Researcher: The target is Stage III sporulation protein AG from Clostridia.

Target sequence: MVAGLPVTRKNSKTAEDQNAEKTRLESRLEELLSNVEGVGEVEVIIMTGDEGNTENFSISGNNEVTGVLVAAQGAGSAVTVQNIQQAIMALFQIDANKIRIMKMK

Starting minibinder: MSEAEEIEKLFDEFLKEFKKEAKKNVKEAKKIAKEKGLPYTSSINVGIAIKFIAFIKALIKLMEKIDDEEVKKVFEKTLKKIQDIIKEVFS

This is the structural model for those sequences.
């Protein structure tokens, strides 16, 4: 497998199921942030930890958010950036250094 | 550290862990296929490949919406790293 990644409709459906939870989380975060005054249109990438059920440590071991990348129309405003950052820190309980916020063109 | 360097650091940490898990999953899939008398199939590898494809799509989509050329170069570099990981994991 050298250049492209094959995607078939049958495998796409299985892959769509595995990917759908992450995509739903990203869509919900985008919806939440877009309702915050000053944010406007927003696009996010949520990076999560390894998928695996490690007993008694975390039900979200593979679903643990380890990084969030945000592009927002309102990210030219320092107040808006601070508000987005604080919301994400509260939602995912991650440090500010795991959050990168950029202005959307 | 620049914003582009901070983003690259996040991507590198993510890819390192994802590569480790992809290798583990491929090894386990080969073991299970051998135990069941089945050919090593793409079903588990397809799941891993689809996660890579999803991340690639997300990078391209976000890259199209920003003007920061240094960040775009980090995205392109990260896309190349993903390609190399796919080659390594799937041999």
């Amino acid at each position: 497998m050298v250049a492209g990644l094959p995607v078939t409709r049958k495998n796409s459906k299985t892959a769509e199921d595995q990917n759908a939870e992450k995509t739903r989380l990203e869509s919900r975060l985008e919806e939440l942030l877009s309702n915050v005054e000053g944010v406007g249109e927003v696009e996010v990438i949520i990076m999560t930890g390894d998928e695996g059920n490690t007993e008694n440590f975390s039900i979200s071991g593979n679903n643990e958010v380890t990084g969030v990348l945000v592009a927002a129309q309102g990210a030219g405003s320092a107040v808006t950036v601070q508000n987005i950052q604080q919301a994400i820190m509260a939602l995912f309980q991650i440090d500010a250094n795991k959050i990168r916020i950029m202005k959307m063109k | 550290m620049s914003e582009a360097e901070e983003i690259e650091k996040l991507f590198d940490e993510f890819l390192k862990e994802f590569k480790k898990e992809a290798k583990k999953n491929v090894k386990e899939a080969k073991k299970i296929a051998k135990e069941k008398g089945l050919p090593y199939t793409s079903s588990i590898n397809v799941g891993i490949a689809i996660k890579f494809i999803a991340f690639i799509k997300a990078l391209i989509k976000l890259m199209e919406k920003i003007d920061d050329e240094e960040v775009k170069k980090v995205f392109e570099k990260t896309l190349k790293k993903i390609q190399d990981i796919i080659k390594e994991v799937f041999s």

Modeller: All structures and binding changes discussed here are computed predictions, not experimental observations.

Researcher: What does K65N/D67E do to the binder?

Modeller: It is predicted to diminish binding, so the starting design remains the current lead. Binder K65, in helix 2, forms salt bridges with target E41 and E43, while loop residue D67 pairs with target K105. The mutant cannot be placed reliably, so its contacts are unknown. Losing the positive charge beside those glutamates is a plausible cause, but the mutations are not separated here.

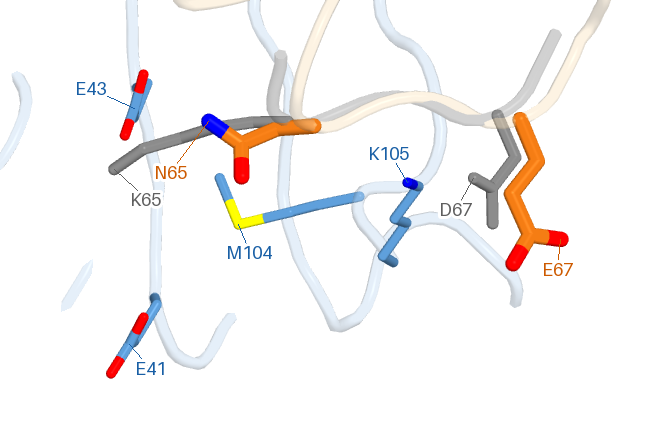
K65N/D67E, with old side chains gray, new ones orange, and target E41, E43, M104 and K105 blue. In every panel, a dashed line is a polar contact in that particular model; a bond that most other predictions lack is treated as absent in the text.

Researcher: How does E21H/I66Y fare?

Modeller: It comes out behind in the prediction and is dropped. Binder E21, in helix 1, sits near the similarly charged target D50, and loop residue I66 rests against target M102. Histidine could ease the repulsion, while tyrosine might crowd the loop, but without a dependable bound structure this remains conjecture.

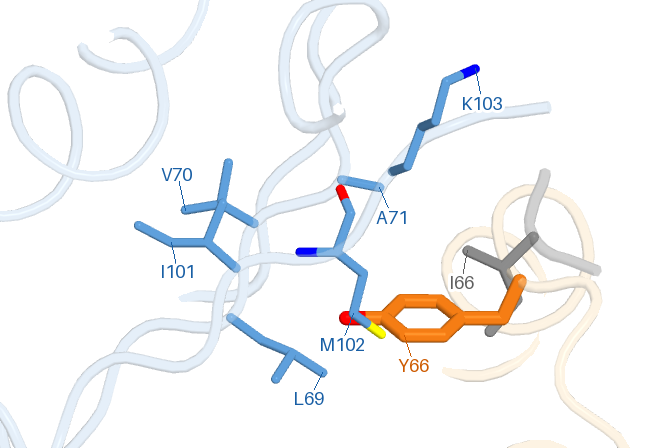
I66Y laid onto the earlier design's pose, with target L69 to A71 and I101 to K103.

Researcher: What about L62M, in helix 2?

Modeller: The modelled interface improves, making this the current lead. The leucine lies against target I45, L69 and A71. Methionine keeps those partners and also reaches target E43, V44, V70 and M102 as the binder shifts. Its longer, flexible, nonpolar side chain probably follows the surface of these strands better than branched leucine does.

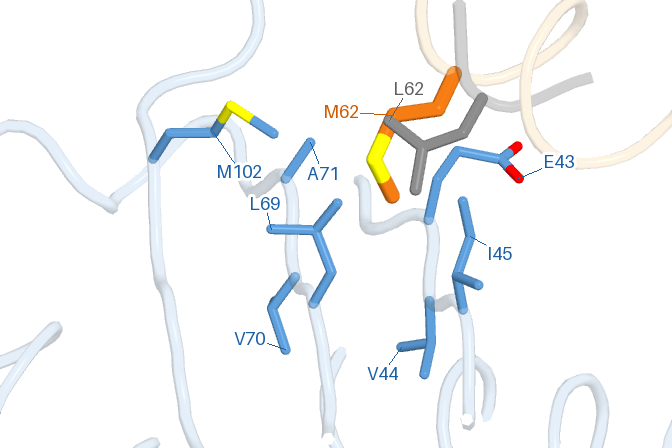
L62M among target E43 to I45, L69 to A71 and M102.

Researcher: And D67E by itself?

Modeller: Predicted binding is about the same, so D67 stays. The longer glutamate still touches target K105 but moves its salt bridge to target K103, and binder M62 loses contact with target M102. This tolerance points to K65N as the earlier problem, although the background now differs.

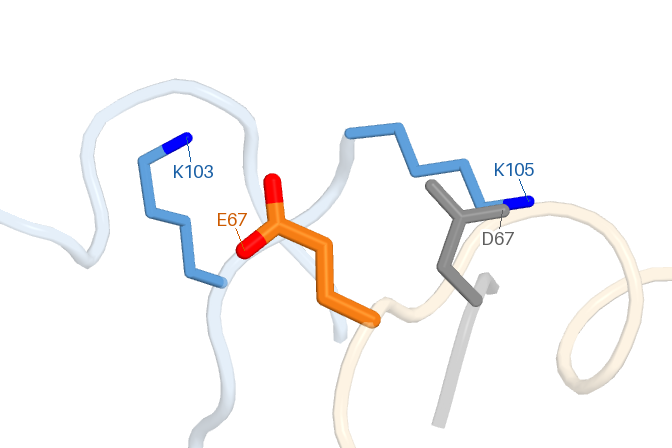
D67E beside target K103 and K105.

Researcher: What happens with E64Q, near the end of helix 2?

Modeller: It comes out level in the prediction and is not kept. Both residues hydrogen-bond to target K105 through the backbone, which may explain why the charge matters little. Binder K51 gains a contact with target Q18, without evident benefit.

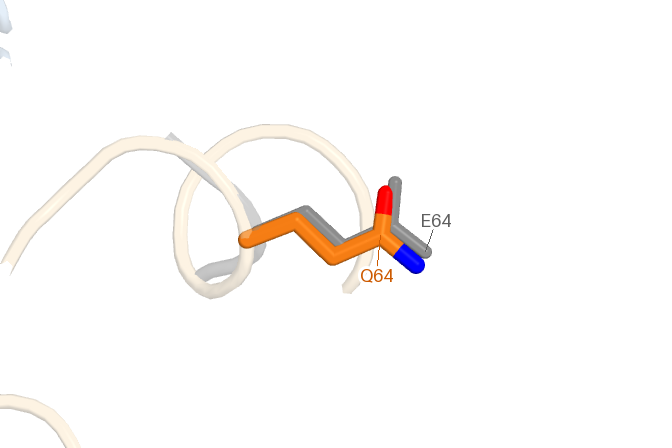
E64Q, with no target residue close enough to draw.

Researcher: And V46W, in the same helix?

Modeller: The modelled interface is no better or worse, and valine stays. Neither side chain makes a lasting contact with the target, so the large ring apparently adds no useful packing.

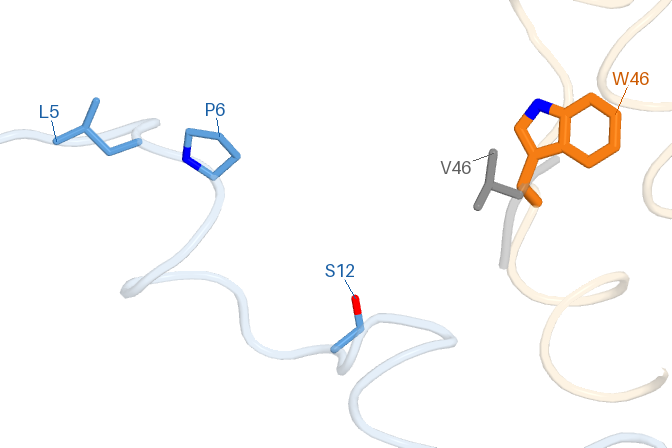
V46W with target L5, P6 and S12.

Researcher: What does E3Q/F18Q do in helix 1?

Modeller: It is predicted to boost binding, and both mutations join the current lead. Binder E3 forms a salt bridge with target R100, whereas Q3 hydrogen-bonds to the backbone of target I101. Unlike charged glutamate, glutamine has a side chain that can donate hydrogen bonds. Binder F18 has no consistent target partner, and its replacement only grazes target T48. Neither mutation can be credited alone.

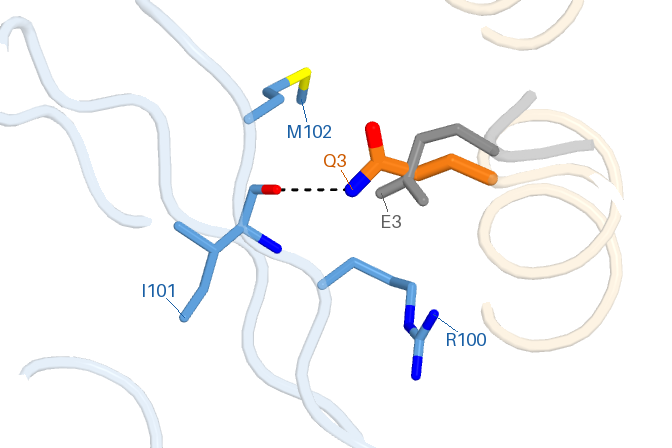
E3Q beside target R100, I101 and M102.

Researcher: How about I7W/E21H?

Modeller: Expected binding hardly changes, so neither is adopted. Binder I7 sits against target L69 and R100, and tryptophan extends to I101 and M102. Binder H21 still touches target D50, without glutamate's repulsion. However, the binder shifts: its Q3, E6 and L10 gain contacts while F11, M62 and F75 lose some, so the effects may cancel. The result also casts suspicion on I66Y in the earlier pairing.

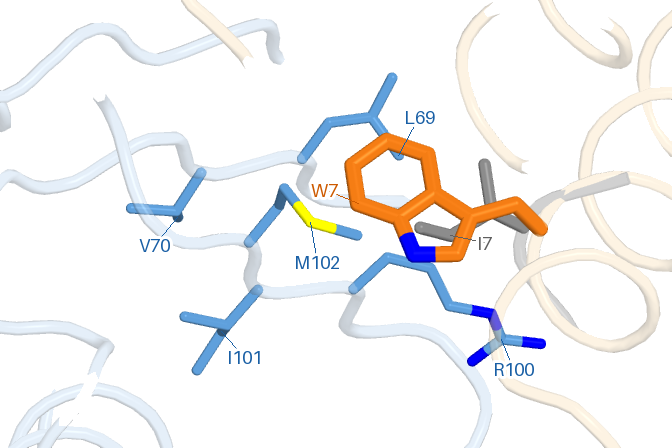
I7W with target L69, V70 and R100 to M102.

Researcher: And I50L/D67S?

Modeller: The prediction is roughly a tie, leaving the current lead in place. Binder I50, in helix 2, touches target A15 and N19, while leucine reaches only A15. Binder D67 now meets target K105 without a salt bridge, and serine preserves that contact, suggesting the charge is dispensable.

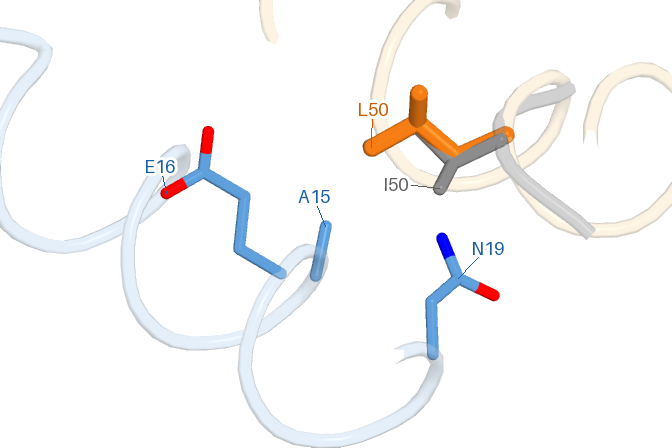
I50L near target A15, E16 and N19.

Researcher: What comes of F11I, in helix 1?

Modeller: This design is expected to be a stronger binder and becomes the current lead. Phenylalanine rests on target M47 and L69, which the smaller isoleucine merely brushes. Elsewhere, hydrogen bonds appear from binder Q18 to the backbone of target T48 and from binder K51 to target Q18, while binder M62 loses target M102. Less bulk may let the helices settle differently; the local contacts alone do not explain the gain.

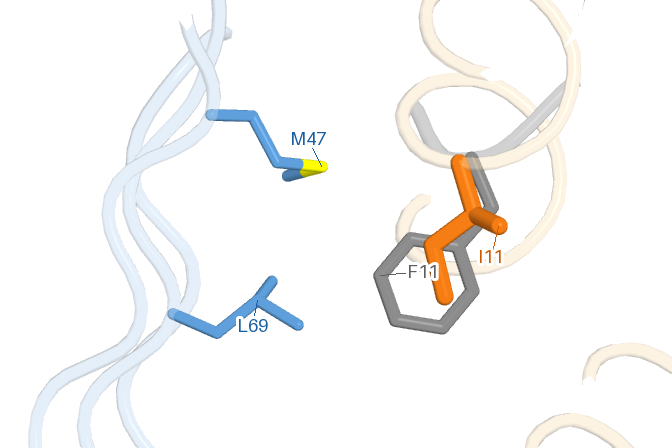
F11I beside target M47 and L69.

Researcher: What about K51T, in helix 2?

Modeller: Predicted binding holds steady, and K51 stays. The lysine touches target A15, hydrogen-bonds to target Q18 and forms a salt bridge with target D50. Threonine gives these up and scarcely reaches target E51. Perhaps those polar interactions only just repay the cost of displacing water.

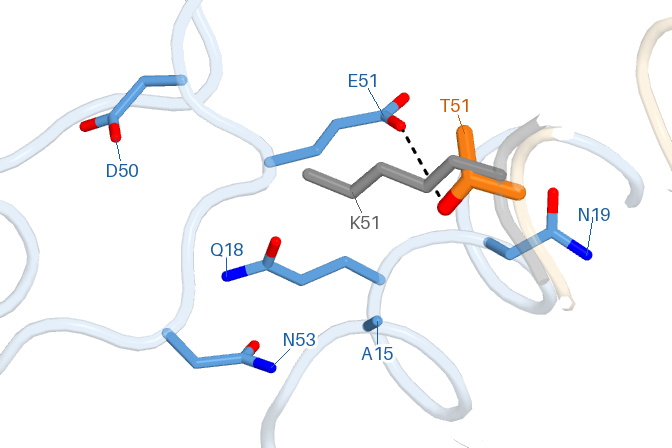
K51T with target A15, Q18, D50 and E51.

Researcher: How does L59Q/K65Y fare?

Modeller: The modelled interface deteriorates, so both are discarded. Binder position 59, in helix 2, only skims target I45 with either residue. Y65 retains lysine's packing against target E43 and M104 and its backbone hydrogen bond with K105, but loses the salt bridges to E41 and E43. That again implicates the charge, though polar Q59 could also disturb the binder's own packing.

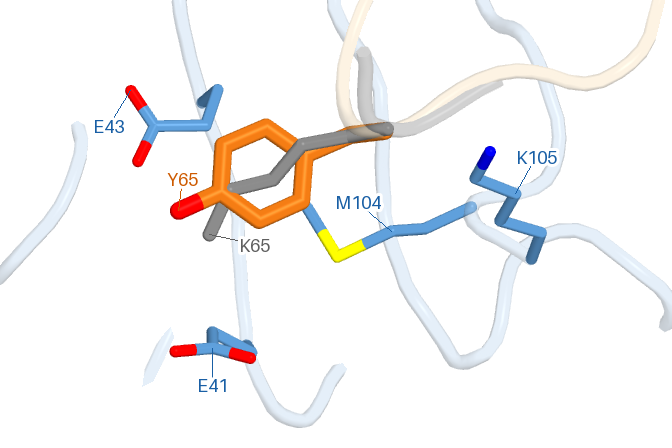
K65Y among target E41, E43, M104 and K105.

Researcher: And L10F, in helix 1?

Modeller: It comes out even in the prediction and is set aside. Leucine contacts target K98, and phenylalanine adds target M47, G67, L69 and R100. Binder I11 and D67 also gain contacts, but E6, I7 and F14 lose theirs with target R100, L69 and T48, respectively. The ring seems to gain ground at its neighbours' expense.

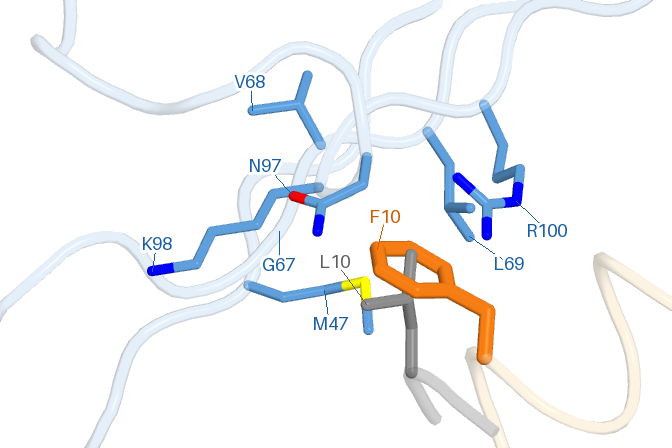
L10F with target M47, G67, L69, K98 and R100.

Researcher: What does F75V do in helix 3?

Modeller: It is expected to give a weaker binder, so F75 stays. The ring reaches target L69, whereas valine makes no sustained target contact. Both are hydrophobic, so valine is probably just too short to cover this nonpolar patch.

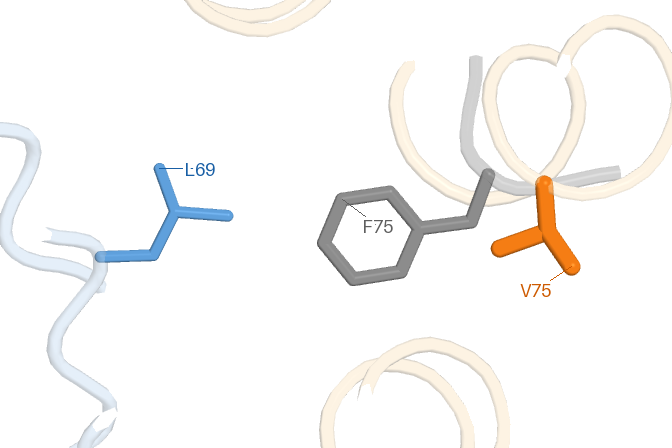
F75V with target L69.

Researcher: How about E64I/I66P?

Modeller: It falls far behind in the prediction and is rejected. In the current lead, binder E64 has a backbone hydrogen bond to target K105, and I66 leans on target M102. No trustworthy arrangement emerges for the mutant. Proline restricts the backbone and isoleucine suits helices less well than glutamate, so either might distort the junction between helix 2 and the loop.

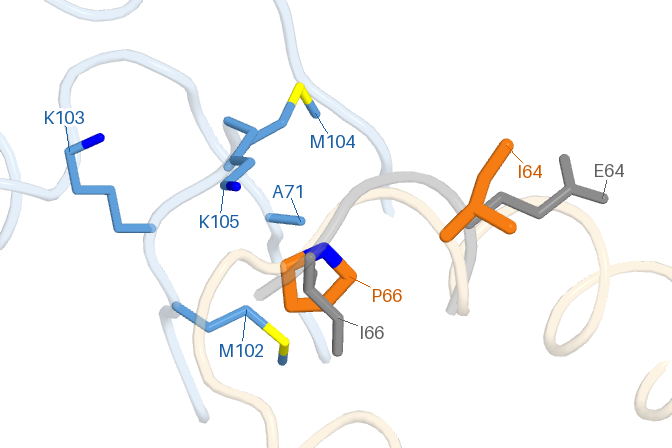
E64I/I66P with target A71 and M102 to K105.

Researcher: And I86K, in helix 3?

Modeller: It comes out ahead in the prediction and becomes the current lead. Neither isoleucine nor lysine steadily touches the target here. Binder Q3 gains a hydrogen bond to target R100, so the effect may be indirect, but the contacts do not show how it arises.

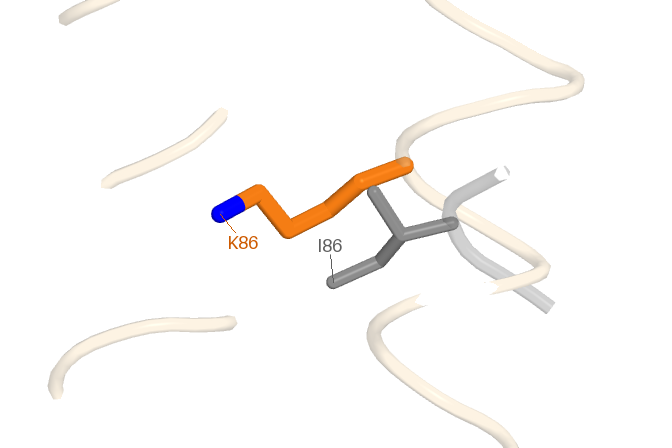
I86K, with no target residue near enough to show.

Researcher: What does L10F do on this background?

Modeller: Here it is predicted to diminish binding, and leucine stays. The ring again reaches beyond target K98 to M47, G67, L69 and R100. The binder shifts, adding contacts through I11, M62 and F75, but its Q3 and E6 lose their hold on target R100, including the new hydrogen bond. That loss may be why a previously neutral mutation now carries a cost.

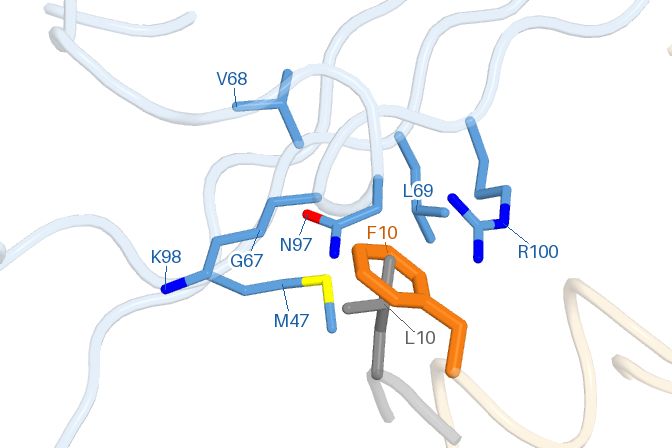
L10F amid target M47, G67, L69, K98 and R100.

Researcher: What about L10K/K65L?

Modeller: The modelled interface deteriorates, and neither is kept. Binder K10 touches target K98 as leucine does, but brings positive charges together. Binder L65 preserves the packing and backbone hydrogen bond while losing the salt bridges to target E41 and E43. Binder Q3 also loses target R100, although E6 gains a salt bridge to it. Either mutation could be responsible.

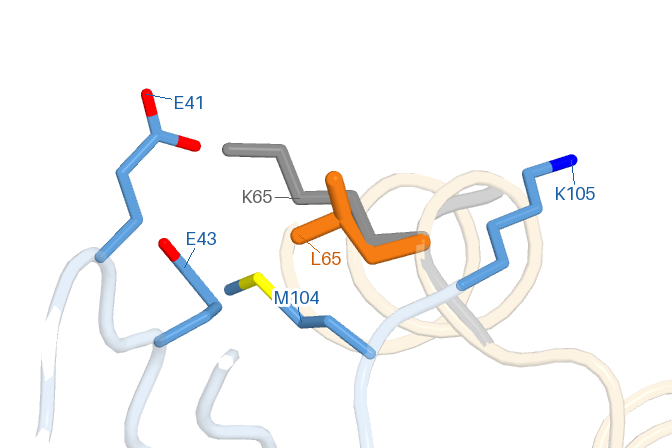
K65L beside target E41, E43, M104 and K105.

Researcher: Which design is best overall?

Modeller: The one carrying E3Q/F11I/F18Q/L62M/I86K, which comes out far ahead of the start in the prediction and has a confidently modelled interface.

Its sequence: MSQAEEIEKLIDEFLKEQKKEAKKNVKEAKKIAKEKGLPYTSSINVGIAIKFIAFIKALIKMMEKIDDEEVKKVFEKTLKKIQDIKKEVFS

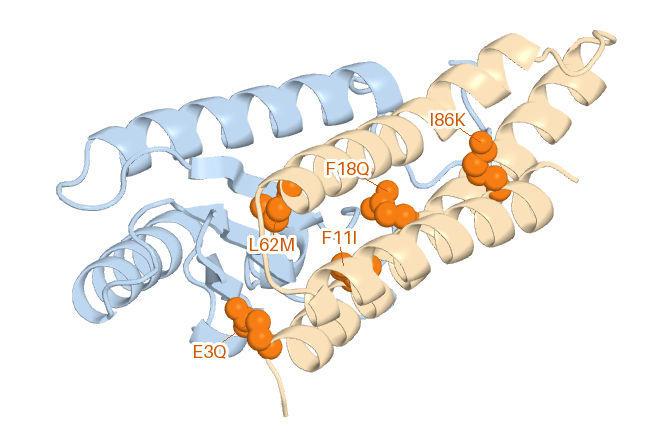
The whole final complex, with the target pale blue, the binder pale orange and side chains that differ from the start as orange spheres.

Researcher: What does this target want from a binder?

Modeller: The predictions favor nonpolar cover over target I45, M47, L69, A71 and M102. Flexible methionine suits binder position 62, and phenylalanine at 75 supplies reach that valine lacks. Binder I7, F14, F55, A58 and V71 complete the patch. Extra bulk is not reliably rewarded: isoleucine is preferred to phenylalanine at 11, and phenylalanine at 10 is neutral or harmful.

Around that patch, they favor binder lysines at 61 and 65 facing target E43, with K65 also reaching E41, and glutamine at 3 hydrogen-bonding to target R100 and I101. The evidence for Q3 and K65 comes from paired mutations, and that for K61 from contacts alone. Lysine is also preferred at binder position 86, for unclear reasons.

The predictions argue against removing the charge at binder position 65, shortening F75 or pulling Q3 away from target R100. Tyrosine and proline at binder position 66 also look best avoided, though neither appears in isolation.